Side-chain replacements in a minibinder against peptidase M15A

The binder covered a surface of peptidase M15A from Bacillota made up of short helical stretches and neighbouring loops, where arginines lay among prolines, leucines and polar side chains. It was a 69-residue minibinder with three helices. All structures and binding effects described here, however plausible, were computed rather than measured.

Target sequence: MNNIQISKNFKLKEFQCGDGGYQVRLDSQVLKKLQELREQTGRPVLINSGYRTPSYNQQVGGSPRSQHLLGKAADIMVPGMELESLARVAEGIGFGGIGIYRTFIHVDVRSEKVRWKG

Starting binder sequence: QTAREELEEYQKEFDKAEEKLFDEVEKAEDELEKQGASKKERHKAGGKLFDEAGYEKKWKKLSNMMIAQ

Co-folded model of the target and the binder:
Amino acid sequence: MNNIQISKNFKLKEFQCGDGGYQVRLDSQVLKKLQELREQTGRPVLINSGYRTPSYNQQVGGSPRSQHLLGKAADIMVPGMELESLARVAEGIGFGGIGIYRTFIHVDVRSEKVRWKG
Amino acid sequence: QTAREELEEYQKEFDKAEEKLFDEVEKAEDELEKQGASKKERHKAGGKLFDEAGYEKKWKKLSNMMIAQ
């Protein structure tokens, strides 16, 4: 139902909550920065997780303070790209929070710079 | 009065409630951490605060009002 193109390379549906519903929330700065990341890498960016409702976030073990609850975060991967290299690109674009996990990175638009490994 | 004015008023009320709720969750988690609570226990307590506040229903109402514009 969110099958709407919202930038050159992204549809709103890619950011909806993963619980099978239609709930979606997306901060414009997340979209802007992800489009920049897509253009700088020149590769498809897969959105593993975008917006999460509180109930879904709890179900998947997320923090109740997660930026995903506000539509201000995305868990992403770029097939064929090392996660550390992807994180460096995200750093240069200016994402506030960047977390490196085993198969993806988390990016968000919080005001403070926060870096971590999961 | 107008639908746009109602949306703007509800948006302001929602934003204030949201900020207050996130502050309450942070304080609850920090206090539990000082008491030695596990990550799982802290996350459960935070989730309960969201449930008690009726947050998902309030967000859905705001989202529906925005779509109606």

Each step made one replacement in the current lead, the best binder up to that point, and was judged against it.

1. E18W replaced a helix 1 glutamate that formed a salt bridge with target R25 and rested against target L70. Once it was introduced, the design became a much weaker binder in the prediction. No reliable bound arrangement emerged; losing the charge pair and adding a bulky ring may both have contributed.

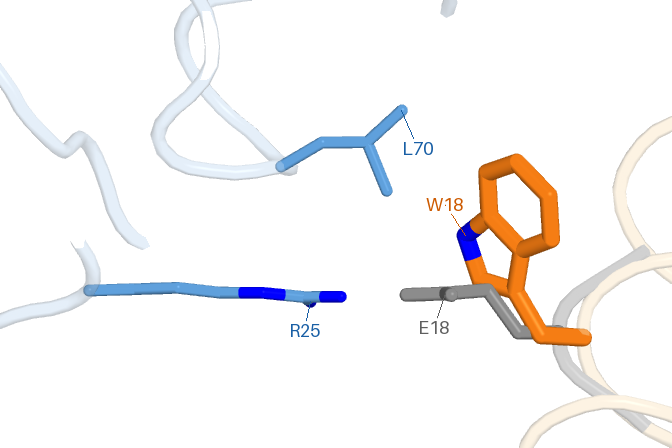
E18W overlaid on the earlier pose near target R25 and L70, with the old side chain gray, the new one orange and target residues blue. In every panel, a dashed line is a polar contact in that particular model; the description keeps to bonds found in a majority of the models.

2. E29Y altered another helix 1 glutamate, which lay against target P64 and paired with target R65. With this replacement, the binder was predicted to hold the target far less firmly. The complex could not be modelled with confidence, plausibly because a neutral ring could not supply the charge that suited the arginine.

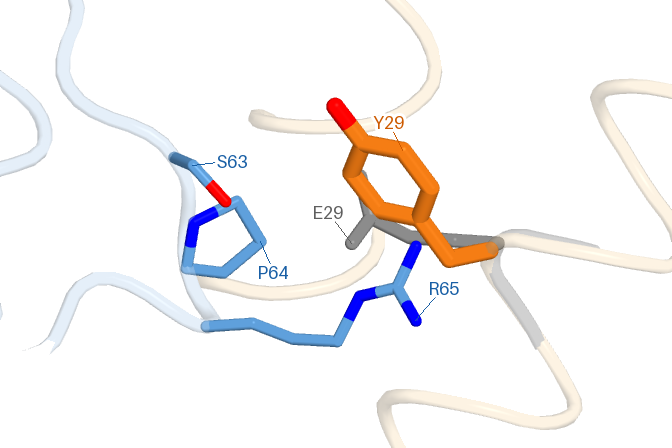
E29Y overlaid on the earlier pose near target S63, P64 and R65.

3. E56D shortened a helix 3 glutamate that contacted target P54 and hydrogen-bonded to target S55, including its backbone. The predicted consequence was that binding worsened sharply, leaving the binder's placement uncertain. Because aspartate kept the charge but lacked one methylene, reach was probably what mattered.

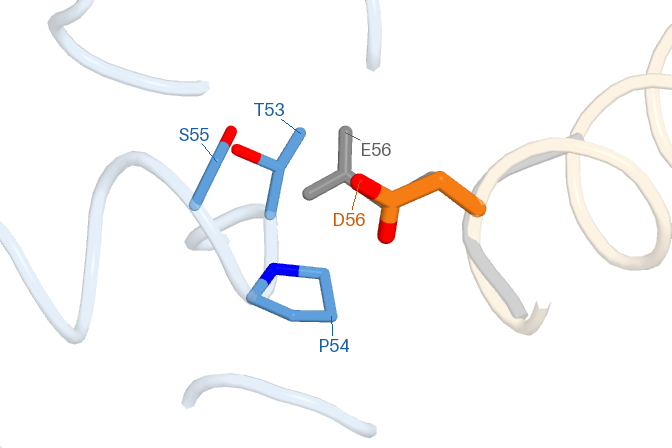
E56D overlaid on the earlier pose near target T53, P54 and S55.

4. S63Y concerned a helix 3 serine with no consistent target contact. This replacement hurt predicted binding. The tyrosine hydrogen-bonded to the backbone of target Y22 and lay against target Q23, while binder W59 gained contact with target Y51. These added contacts did not explain the decline.

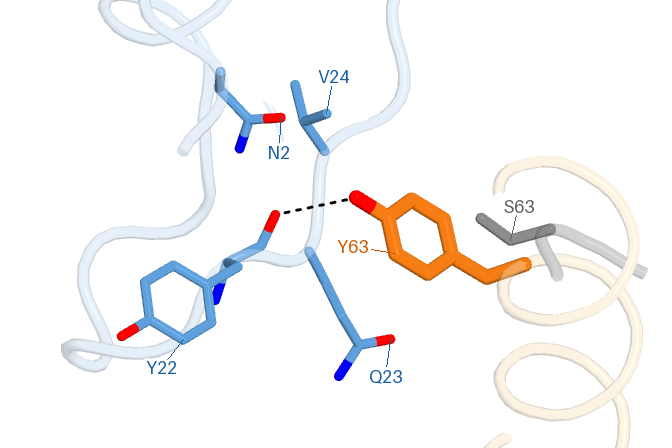
S63Y beside target N2, Y22, Q23 and V24.

5. K60Q exchanged a helix 3 lysine that only grazed target Q23. When assessed, the variant fell far below the current lead in predicted binding. Glutamine likewise grazed Q23, but binder W59 lost its hydrogen bond to that residue, hinting at an indirect role for the lysine.

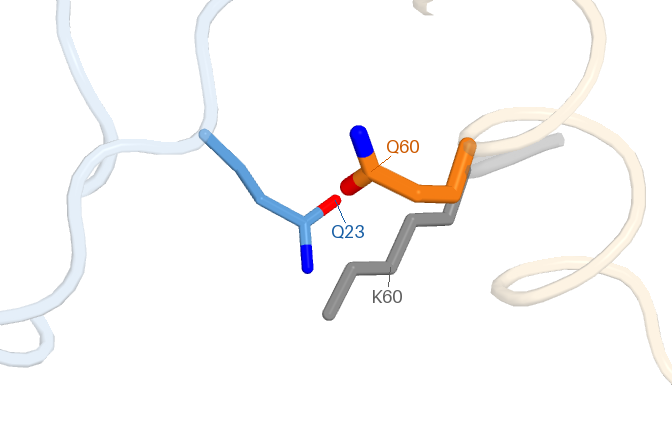
K60Q beside target Q23.

6. D30S removed a helix 1 aspartate that formed a salt bridge with target R65. Engineered into the current lead, it greatly loosened predicted binding. No dependable pose was found, suggesting that a small neutral hydroxyl could not substitute for the carboxylate, even with other acids nearby.

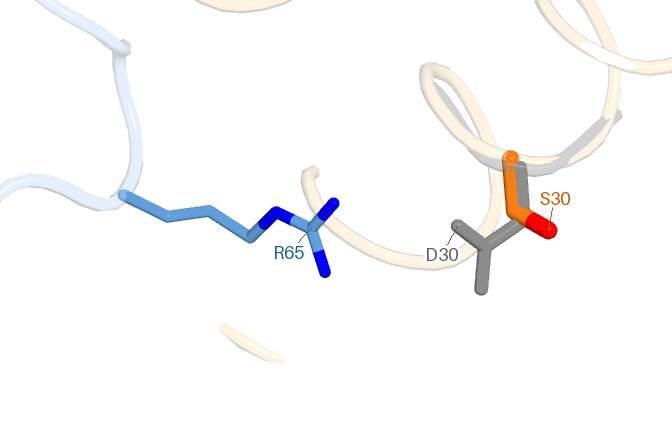
D30S overlaid on the earlier pose near target R65.

7. K60I returned to the lysine at the fringe of target Q23. Once isoleucine was introduced, the design was expected to be a much weaker binder. Contact with Q23 remained marginal and did not account for the loss. Since polar and hydrophobic substitutes both fared badly, the lysine's charge or length may have mattered.

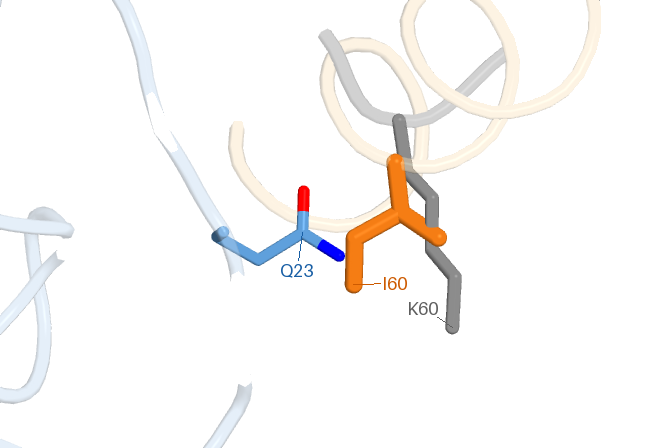
K60I beside target Q23.

8. H43Y replaced a helix 2 histidine that hydrogen-bonded to the backbone of target G62 and lay against target S63 and P64. With tyrosine, the modelled binder held the target more firmly, and it became the current lead. The hydrogen bond disappeared, but the ring covered the target loop from G61 through P64. Glycines leave their backbone exposed, which probably suited a broad, flat side chain.

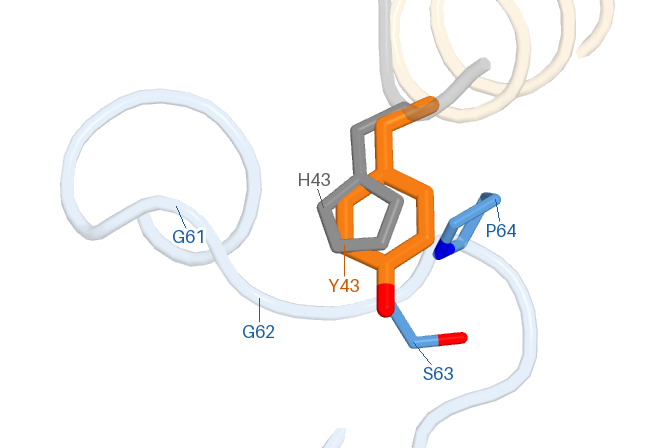
H43Y beside target G61, G62, S63 and P64.

9. S63H revisited the helix 3 serine, which in the current lead just brushed target Q23. Here the computed binding improved, and the replacement was carried forward alongside H43Y. Histidine nestled against target Y22, Q23 and V24 and hydrogen-bonded to Q23. Binder N64 also gained a hydrogen bond to target Y22, and binder I67 packed against it. The compact polar ring apparently fitted this loop in a way tyrosine had not.

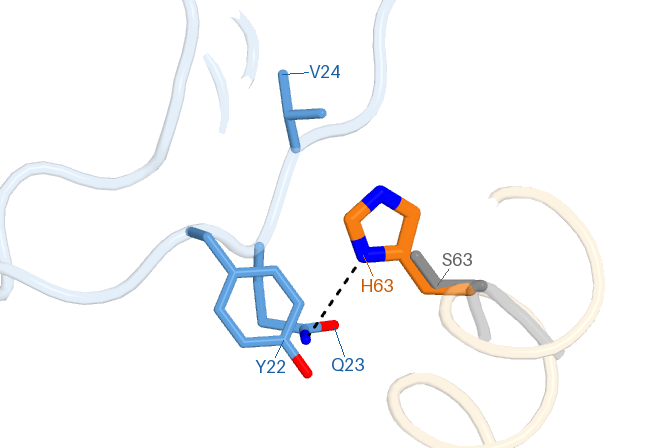
S63H beside target Y22, Q23 and V24.

10. Y43N replaced the tyrosine spanning target G61 through P64. The change severely hurt predicted binding. Asparagine reached only P64, so the loss probably reflected a side chain too small to cover the loop.

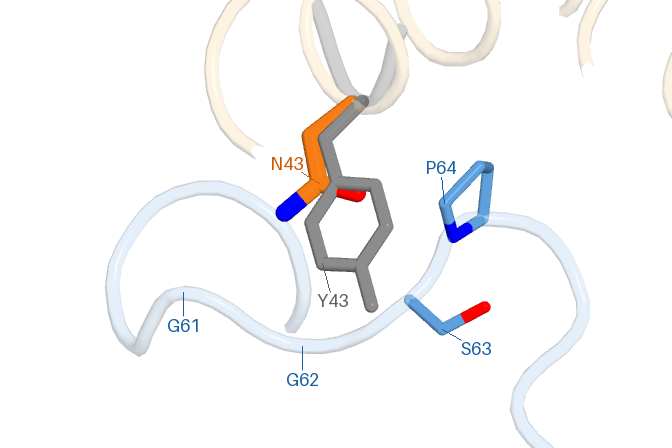
Y43N beside target G61, G62, S63 and P64.

11. F22Y added a hydroxyl to the helix 1 phenylalanine resting on target L69 and L70. On assessment, the variant was predicted to underperform the current lead by a wide margin. Its position on the target could not be established; the hydroxyl may have been crowded, or left without a polar partner, beside the leucines.

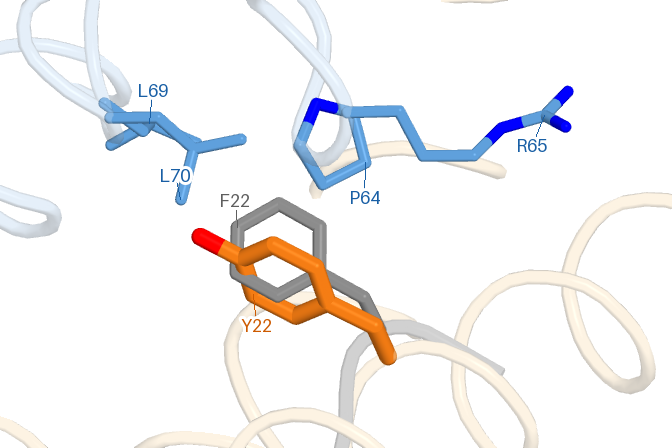
F22Y overlaid on the earlier pose near target P64, R65, L69 and L70.

12. Y43F removed the hydroxyl from the tyrosine covering target G61 through P64. Built into the current lead, it loosened modelled binding substantially. Phenylalanine kept target G62, S63 and P64 but lost G61, while binder E56 gained a hydrogen bond to target T53. These modest shifts hardly explained so large a loss. Taken with histidine and asparagine, the result suggested that the site preferred a ring bearing a polar group, although no hydrogen bond from the tyrosine was seen.

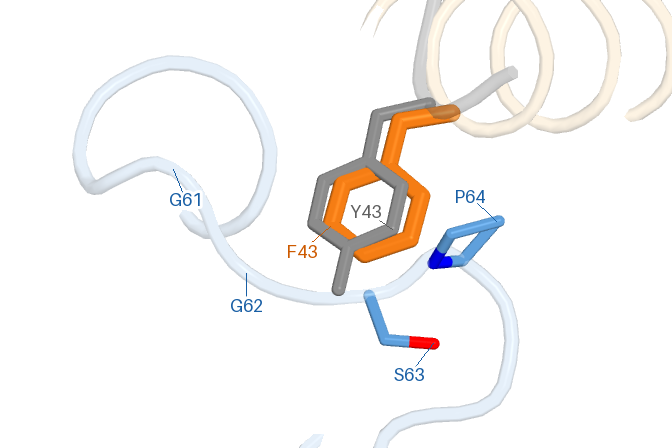
Y43F beside target G61, G62, S63 and P64.

13. H63Y enlarged the histidine that contacted target Y22, Q23 and V24 and hydrogen-bonded to Q23. Once it was introduced, the design became a weaker binder by prediction. Tyrosine again touched Q23 and bonded to the backbone of target Y22, but lost V24 and the hydrogen bond to Q23. Binder E56 lost contact with target T53, binder K60 its packing on target Q23, and binder N64 its bond to target Y22. Having trailed both serine and histidine, tyrosine was perhaps too large for helix 3 to settle properly.

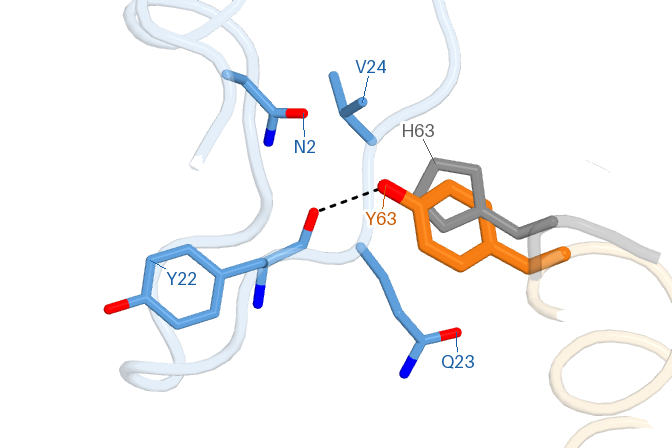
H63Y beside target N2, Y22, Q23 and V24.

14. E18R reversed the charge of the glutamate that paired with target R25 and touched target L70. With arginine, the binder was expected to hold the target much less firmly, and no credible complex was obtained. Repulsion from R25 was a likely factor, and together with E18W this pointed to a need for the acid.

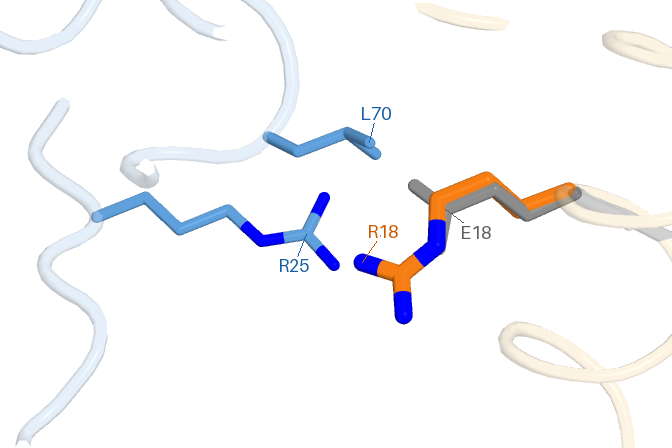
E18R overlaid on the earlier pose near target R25 and L70.

15. W59H replaced a helix 3 tryptophan that lay against target R25 and Y51 and hydrogen-bonded to target Q23 and Y51. The computed consequence was that binding worsened. Histidine preserved the contacts with R25 and Y51 but lost the bond to Q23, while binder F22 gained contact with target R65. The smaller ring probably could not span the site as the indole had.

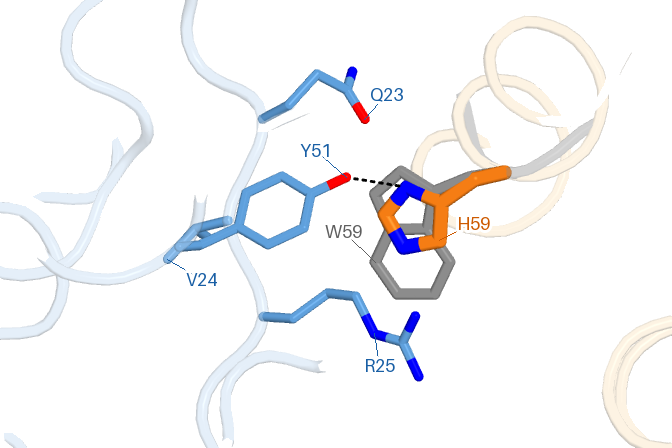
W59H beside target Q23, V24, R25 and Y51.

16. G47Y placed a side chain on a helix 2 glycine that scarcely reached target Q58 and P64. It helped predicted binding and was retained. The tyrosine packed against target P54, Q58 and P64, and hydrogen-bonded to target N57 and the backbone of target Q58, G62 and S63. It seemed to fill a vacant space, offering a ring to the prolines and a hydroxyl to the polar groups around them.

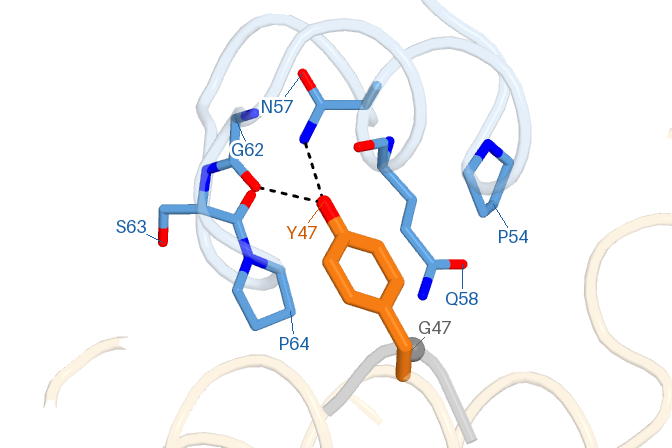
G47Y beside target P54, N57, Q58, G62, S63 and P64.

The best design overall combined H43Y, S63H and G47Y. It was predicted to bind far better than the starting design, with a confidently modelled interface.

Final binder sequence: QTAREELEEYQKEFDKAEEKLFDEVEKAEDELEKQGASKKERYKAGYKLFDEAGYEKKWKKLHNMMIAQ

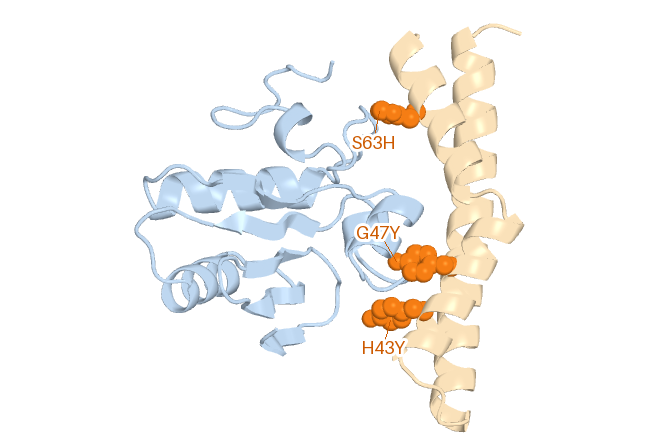
The final complex, with the target pale blue, the binder pale orange and side chains that differ from the start as orange spheres.

For this target, the predictions favored acids facing the arginines: binder E18 at target R25, and binder E29 and D30 at target R65, accompanied by the untested E26. They favored phenylalanine at binder position 22 against the target's leucines, and a full-length glutamate at 56 to reach target S55. Tyrosines at binder positions 43 and 47 suited the target's G62 to P64 loop, with 47 also reaching its N57 and Q58. Around target Y22 and Q23, the preferred binder residues were tryptophan at 59, lysine at 60 and histidine at 63. Binder V25, F50 and Y55 also contacted the target's prolines but were never varied.

The predictions disfavored removing or reversing the tested charges, shortening the side chains at binder positions 43, 56 or 59, and placing tyrosine at 22 or 63. Even a single hydroxyl or methylene could matter greatly, and new contacts alone did not ensure better predicted binding.